# A nanobody against an iron-molybdenum cofactor biosynthesis domain protein

The starting design was a 118-residue nanobody (VHH) that sat with its framework face and CDR loops against a dinitrogenase iron-molybdenum cofactor biosynthesis domain-containing protein.

Target sequence: MKIAATYENGEIFQHFGHTEQFKIYEVKNGKIVGSEVVGNDGLGHGALAGYLKSMGVEKLVCGGIGGGARQMLGGMGIEVYPGVSGNADEQVERLVSGTLDFDPETTCHHHDHHEGSCTCGRGSQ

Starting design: EVQLVESGGGLVQPGGSLRLSCTASGMIYSIDSMGWYRQAPGNQRELAATIKGGGSTYYADSVKGRFTISRDKNTVYLQMNSLKPEDTAVYYCHLLDRLRSGRLKSYWGQGTQVTVSS

Predicted structure:
């Protein structure tokens, strides 16, 4: 299993569409067995989701993420854990151990003034 | 220098078929994945299909059941059936190569146009 984190200088980077790097963690038998830092390959945010899928990423840890990007990732079967900050290695370890503190609502805008097309339903991906 | 050359694009009527191919040439160490992205006018580039070095595949929901990706050594193919106007885009070949150092390196083709129009 592969987990990606948006990444800058050891920490979770706060804007998915603007992250210059990802840190990719390989997990086997509930343990992180390796990691590597990769660039964004000069890609815009629309292609970043596909890039993660091409690398075999199954889970993404990030700070902020737009609704469009979250929808794309969900369509690819990538589970998104938004609203995370702090040391990337520590946060991904917490995800692996089931103790990650994240905010599933970070991508859903409350919608009256910024992204007026956002649905009010919590079941939409 | 690794280069990706796409072919097989063109103009086709709705319901038609096209087969894209992309050959990677140059010094390739270990193919991690090859795949096809597409970009329609005014849209961002998106993944359509990918195949891992071990053979597992992924398809975007918009093409699942109509497109088939396959690979033979350094050549990746995309069989596109039941084409729709919404499939009109430039299709880009993508390669992830696992270098001897263990790092991933990404390569892109220049793109081939697919136009689905009556």
């Amino acid at each position: 299993m592969k987990i990606a984190a948006t990444y800058e200088n050891g920490e979770i980077f706060q804007h998915f569409g603007h992250t210059e790097q990802f840190k990719i963690y390989e997990v086997k038998n509930g343990k992180i067995v390796g990691s590597e830092v990769v660039g964004n390959d000069g890609l815009g945010h629309g292609a970043l989701a596909g890039y993660l899928k091409s690398m075999g990423v199954e889970k993404l840890v990030c700070g902020g993420i737009g609704g469009g990007a979250r929808q794309m990732l969900g369509g690819m079967g990538i589970e998104v854990y938004p609203g995370v900050s702090g040391n990337a290695d520590e946060q991904v370890e917490r995800l692996v151990s089931g103790t990650l503190d994240f905010d599933p609502e970070t991508t859903c805008h409350h919608h009256d003034h910024h992204e007026g097309s956002c649905t009010c339903g919590r079941g939409s991906q | 220098e690794v280069q990706l050359v796409e072919s097989g694009g063109g103009l086709v009527q709705p319901g038609g078929s096209l087969r894209l191919s992309c050959t990677a040439s140059g010094m390739i160490y270990s193919i991690d994945s090859m795949g096809w992205y597409r970009q329609a006018p005014g849209n961002q580039r998106e993944l359509a299909a990918t195949i891992k070095g071990g053979g597992s595949t992924y398809y975007a929901d918009s093409v699942k059941g109509r497109f088939t990706i396959s690979r033979d050594k350094n050549t990746v193919y995309l069989q596109m059936n039941s084409l729709k106007p919404e499939d009109t885009a430039v299709y880009y070949c993508h390669l992830l190569d696992r270098l001897r150092s263990g790092r991933l390196k990404s390569y892109w083709g220049q793109g081939t146009q697919v136009t689905v129009s009556s």

All structures and binding outcomes here were computed, and none was measured. Numbering runs sequentially along each chain, without an antibody scheme, and residues belong to the binder unless assigned to the target.

The interface centred on the target helix running from H45 to M55. At its near end, framework Q44 and R45 hydrogen-bonded to target H45, G46 and A47. Further along, Y37 bonded to target G50, Y51 and S54, and L47 rested on target G50 and K53. CDR3 covered target Y51, S54 and M55 and reached the target strand carrying E36. S106 and framework W108 bonded to target D41, with W108 also lying against target L43.

## The helix face and the loops around it

Binding was evaluated for L96F, which was predicted to help. In CDR3, the leucine had lain against target S54 and M55. Phenylalanine kept those contacts and also reached target Y51, probably because its broad, nonpolar ring covered more of this aromatic and methionine surface. The change was carried forward in the best design so far.

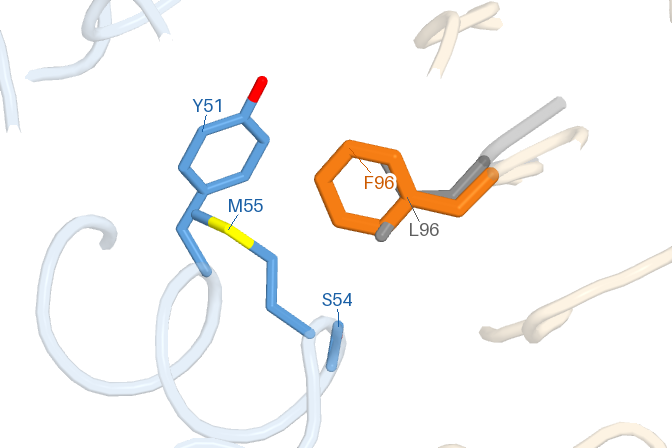
L96F beside target Y51, S54 and M55, with the old side chain in gray, the new one in orange and target residues in blue. These views use one predicted model apiece and draw its polar contacts as dashes; a bond that most other predictions lack is treated as absent in the text.

Y58D was a large loss for predicted binding. The CDR2 tyrosine had rested on target K53 and M76, whereas the aspartate variant could not be placed reliably. Although a carboxylate might pair with lysine, this site seemed to need a ring against the methionine and the lysine's hydrocarbon stem.

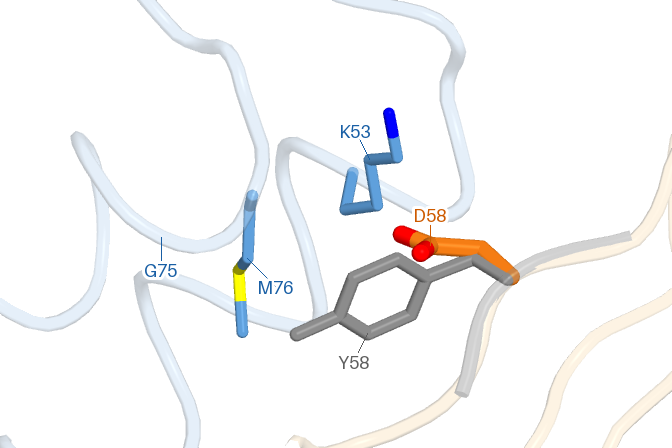
Y58D laid onto the earlier design's pose, with target K53, G75 and M76.

R103V made the modelled binder bind the target much worse. Both arginine and valine at this CDR3 position only grazed target E36, while elsewhere L47 lost its contact with target K53. Removing a positive charge near the glutamate may have mattered, but the contacts did not explain so large a loss.

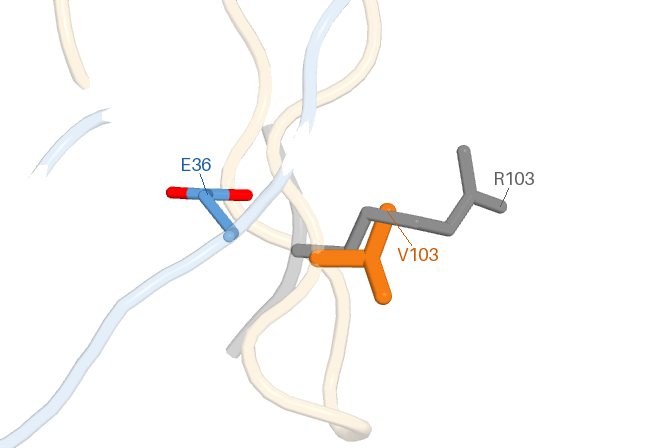
R103V next to target E36.

With T50H, the target was expected to be held more weakly. The CDR2 threonine had scarcely reached target S54. Histidine pressed against target K53 and S54 and hydrogen-bonded to the serine, and Q44 gained contact with target G46. However, L104 lost a backbone hydrogen bond to target E36, suggesting that making room for the ring cost CDR3 some of its hold on the strand.

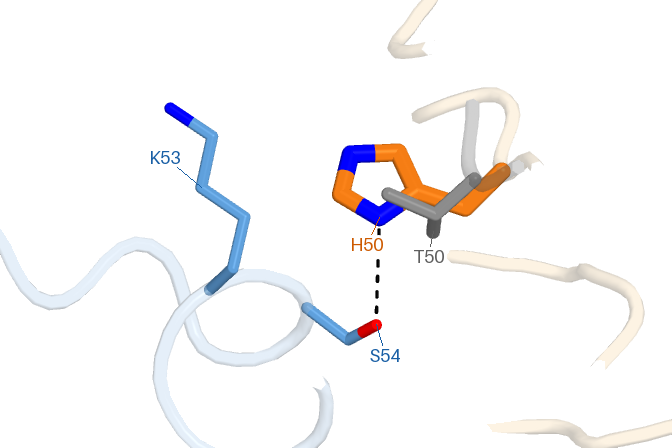
T50H with target K53 and S54.

Our calculations indicated that F96Y strongly disfavored complex formation. Phenylalanine had covered target Y51, S54 and M55, but adding a hydroxyl left the binder without a dependable pose. The ring tip may have had no room for the extra group, or no partner to repay burying it.

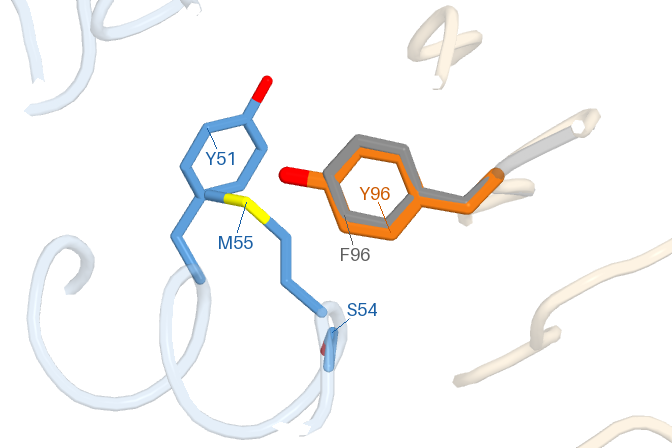
F96Y superposed on the earlier design's pose, beside target Y51, S54 and M55.

Modelling D32S/Y58V suggested much poorer binding. D32 in CDR1 had sat at the fringe of target K2, S54 and M55, and Y58 had covered target K53 and M76. No convincing complex emerged. Losing the tyrosine ring was a plausible cause, as with Y58D, although the two changes were not separated.

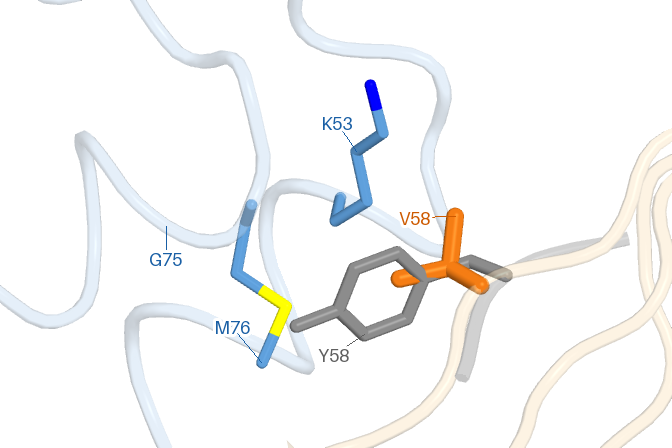
Y58V near target K53, G75 and M76.

## The strand edge and the far end of the helix

Binding was computed for G102R/L104V, which hurt it severely. In CDR3, G102 had brushed target E36, while L104 made a backbone hydrogen bond to that glutamate and leaned on target M55. The variant's placement was uncertain. Replacing glycine may have restricted the loop's shape, or valine may have been too short to fill the leucine's space.

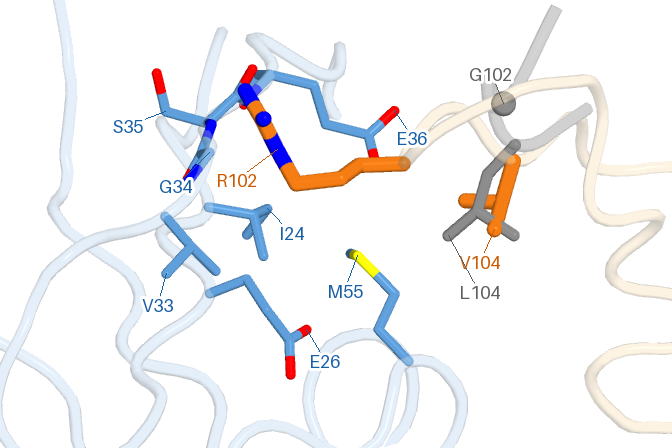
G102R/L104V laid onto the earlier design's pose, with target residues including I24, E36 and M55.

T50N/F96Y was a heavy loss for modelled binding. T50 had lightly touched target S54 and F96 had covered the neighbouring helix surface, but neither replacement could be positioned with confidence. F96Y had been very damaging alone, so this variant said little about asparagine at position 50.

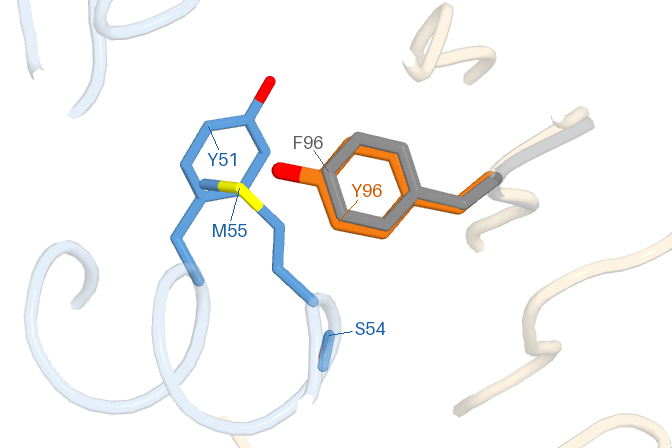
F96Y from T50N/F96Y, overlaid on the earlier design's pose with target Y51, S54 and M55.

S33H was predicted to make the nanobody bind far less well. Histidine preserved the CDR1 serine's hydrogen bond to the backbone of target S54 and added packing there. D32 also gained a salt bridge with target K2, and K52 no longer sat close to that like charge. Against these apparent benefits, the main-chain bond between R45 and target A47 disappeared. Extra bulk at one end of the helix may have loosened the framework at the other.

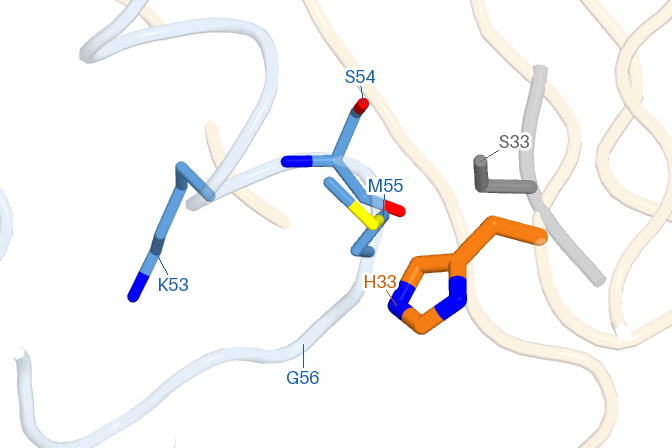
S33H with target K53, S54, M55 and G56.

Had F96W/S106Q been adopted, the predicted hold on the target would have been much weaker. The binder took a different pose, with tryptophan on target G50, K53, S54 and M76, away from the target Y51 and M55 that phenylalanine had covered. In CDR3, S106 had hydrogen-bonded to target D41, but glutamine found no lasting partner. Either larger side chain could have been a poor fit for the original arrangement.

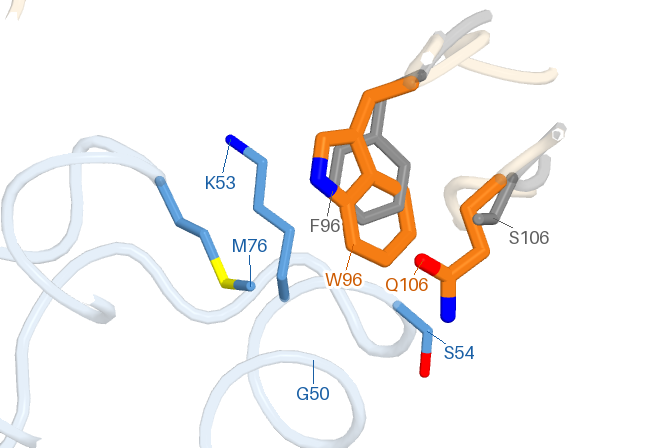
F96W/S106Q with the old binder laid onto the new pose, showing target G50, K53, S54 and M76.

The calculations indicated that L104Y weighed heavily against complex formation. Tyrosine stayed against target M55 and hydrogen-bonded to target K2, but the backbone bond to target E36 was gone. The pose shifted, Y37 lost its packing against target G50, and Q44 lost contacts with target G44 and H45. The long ring appeared to gain its new partner by displacing the binder.

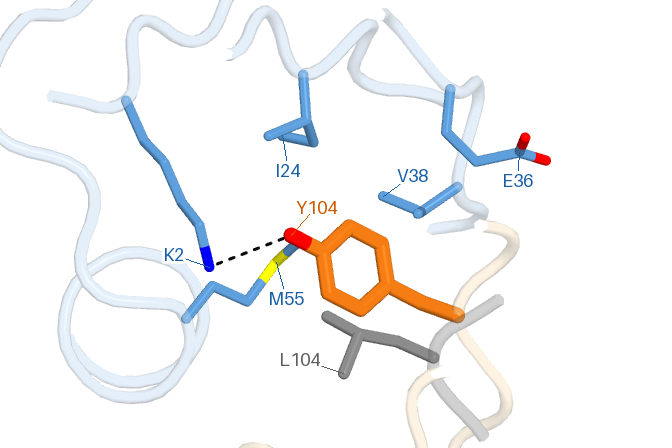
L104Y among target K2, I24, E36, V38 and M55.

Predictions for K52R/L104I suggested better binding. In CDR2, lysine had sat near the like charge of target K2, whereas arginine settled against target G56, just beyond the helix. Isoleucine kept the backbone bond to target E36 and moved its packing from target M55 onto that glutamate. Reduced repulsion and a β-branched side chain suited to an extended backbone could both have contributed, but neither change was tested alone. Both joined F96 in the best design so far.

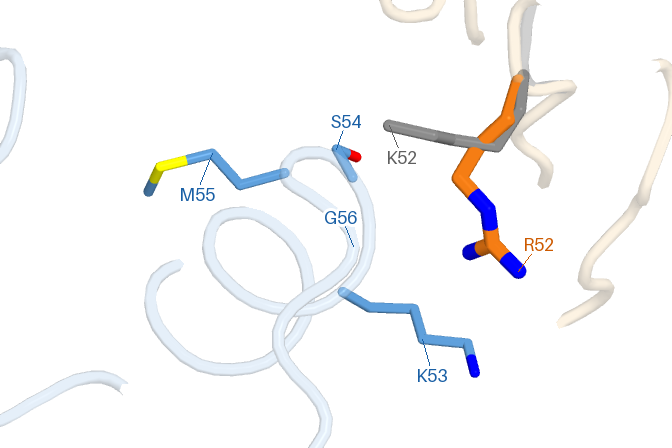
K52R beside target K53, S54, M55 and G56.

## The CDR loops from centre to rim

Binding was assessed for F96L/S106H, which was predicted to hurt it badly. The changes removed the ring from target Y51, S54 and M55 and replaced the serine bonded to target D41, leaving no trustworthy pose. Leucine had already fared worse than phenylalanine, yet the starting design had docked with it, so crowding by histidine may have added to the damage.

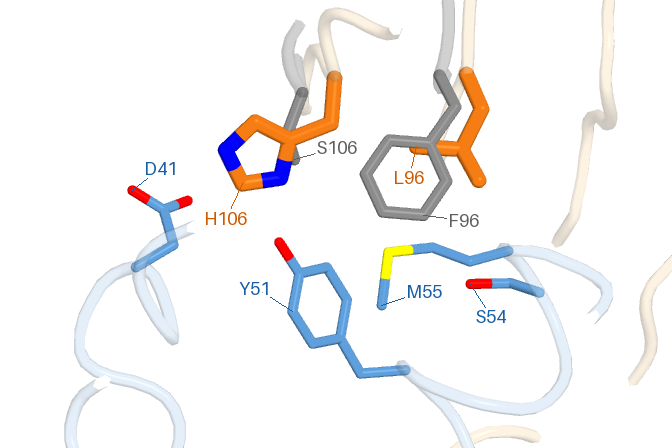
F96L/S106H with target D41, Y51, S54 and M55.

S33W/R98Y was a loss for computed binding. Tryptophan exchanged the serine's bond to the target S54 backbone for packing against target K53 and S54. In CDR3, tyrosine removed the charge conflict with target K2, rested on that lysine and bonded to the backbone of target M55, but gave up the salt bridge to target E36. I104 gained contact with target I24 and V38 while losing its backbone bond to target E36. Q44 and R45 also lost their bonds to target H45 and A47. The added packing apparently did not repay the lost polar contacts.

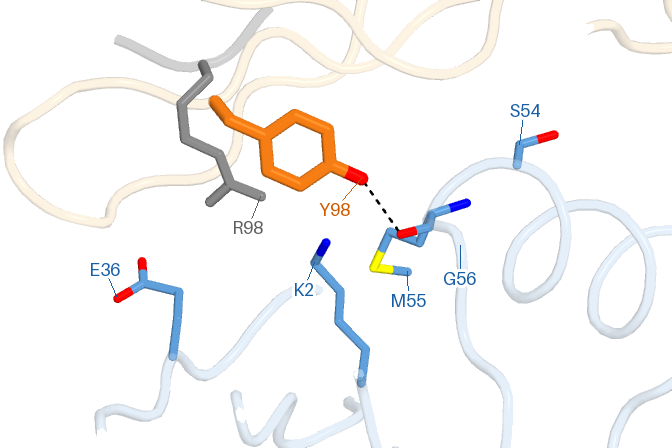
R98Y among target K2, E36, S54, M55 and G56.

S33N made the binder much worse at binding in the prediction. Serine had bonded to the backbone of target S54, and although asparagine can also form hydrogen bonds, no reliable complex was found. Together with the histidine and tryptophan variants, this suggested a close approach best suited to a small hydroxyl side chain.

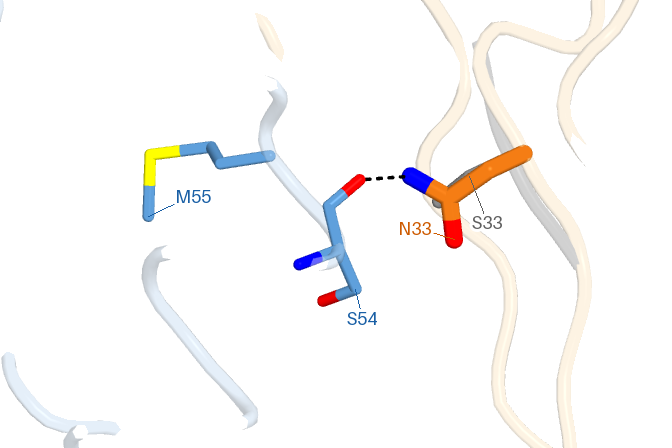
S33N next to target S54 and M55.

With R52T in place, the target was expected to be held far more weakly. Arginine had reached target G56, whereas threonine made no consistent contact, and R98 lost its salt bridge to target E36. A long side chain here may have helped seat the loops around the end of the helix.

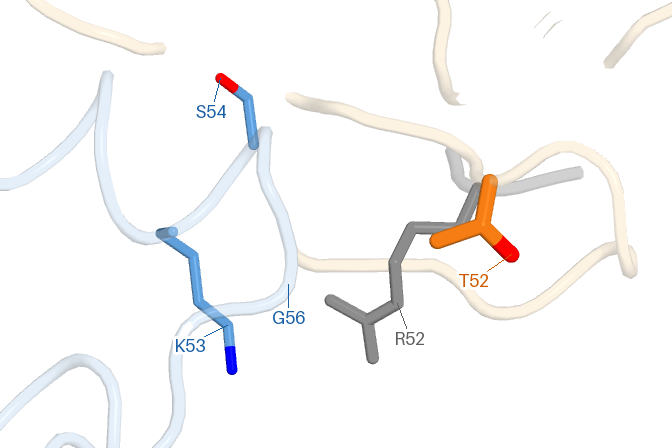
R52T with target K53, S54 and G56.

Our calculations indicated that D32Y/H94F greatly disfavored the complex. D32 had only skimmed target K2, S54 and M55, and H94 in CDR3 made only marginal contact with target Y51. With both replaced, the binder had no well-defined position. Added bulk or lost polarity could have been responsible, but such slight contacts did not identify a cause.

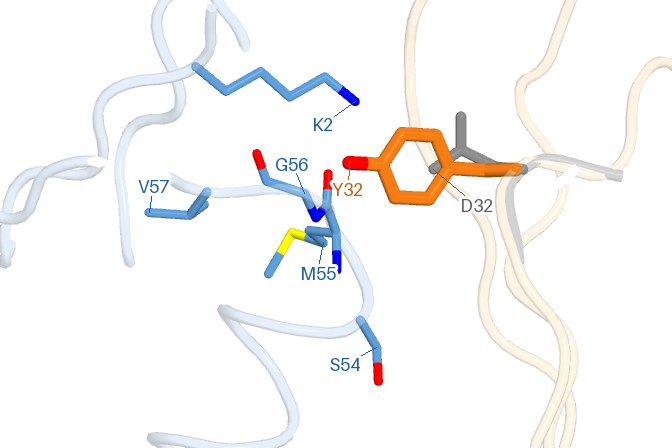
D32Y laid onto the earlier design's pose, with target K2, S54, M55, G56 and V57.

Modelling R103P suggested essentially unchanged binding. Arginine had brushed target E36 and V37, and proline still brushed the glutamate. S106 gained a hydrogen bond to target Y51, while Q44 lost its bond to the target H45 backbone. Because proline also removed the charge, charge alone could not account for the R103V result, and loop shape may have mattered more. The change was not kept.

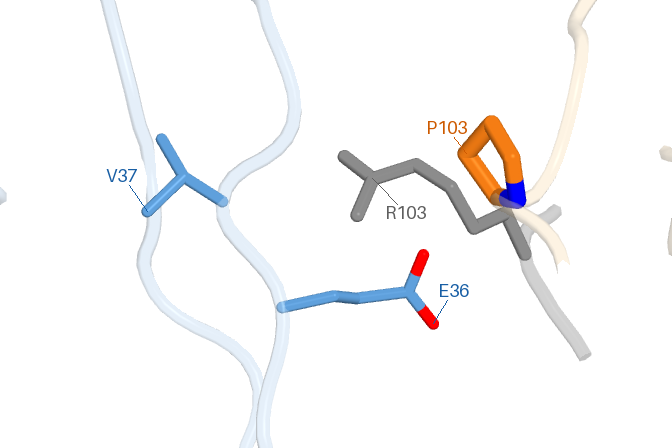
R103P beside target E36 and V37.

## The whole interface

The best design overall was K52R/L96F/L104I. It was predicted to bind far better than the starting design, and its interface was modelled with confidence.

Final design: EVQLVESGGGLVQPGGSLRLSCTASGMIYSIDSMGWYRQAPGNQRELAATIRGGGSTYYADSVKGRFTISRDKNTVYLQMNSLKPEDTAVYYCHLFDRLRSGRIKSYWGQGTQVTVSS

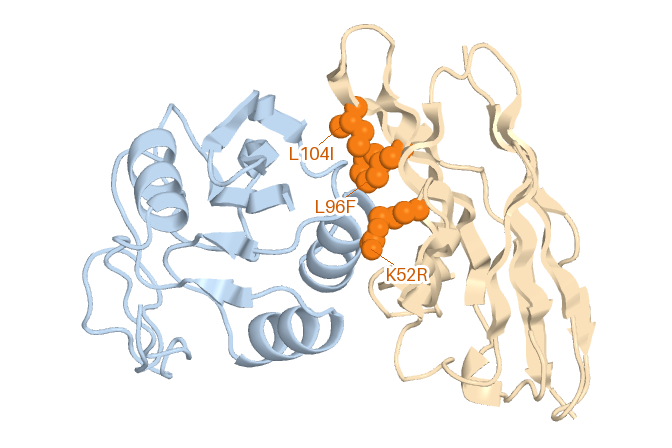
The final complex, with the target in pale blue, the binder in pale orange and the side chains changed by K52R/L96F/L104I as orange spheres.

The predictions favored a binder that covered the target helix with closely fitting aromatic rings: phenylalanine at 96 over target Y51, S54 and M55, and tyrosine at 58 over target K53 and M76. They preferred small polar residues near target S54, namely serine at 33 and threonine at 50. A long arginine at 52 reaching target G56 did best together with an aliphatic isoleucine at 104 on target E36.

Around this core, the favored design kept its polar anchors: Y37, Q44 and R45 along the helix, R98 and the backbone bond at 104 on target E36, and S106 and W108 on target D41. The predictions argued against tyrosine at 96 or 104, removing the ring at 58, shortening 52, valine at 103, and enlarging 33 or 50. New local contacts generally did not pay when they came at the expense of the backbone hydrogen bonds to target E36 or A47.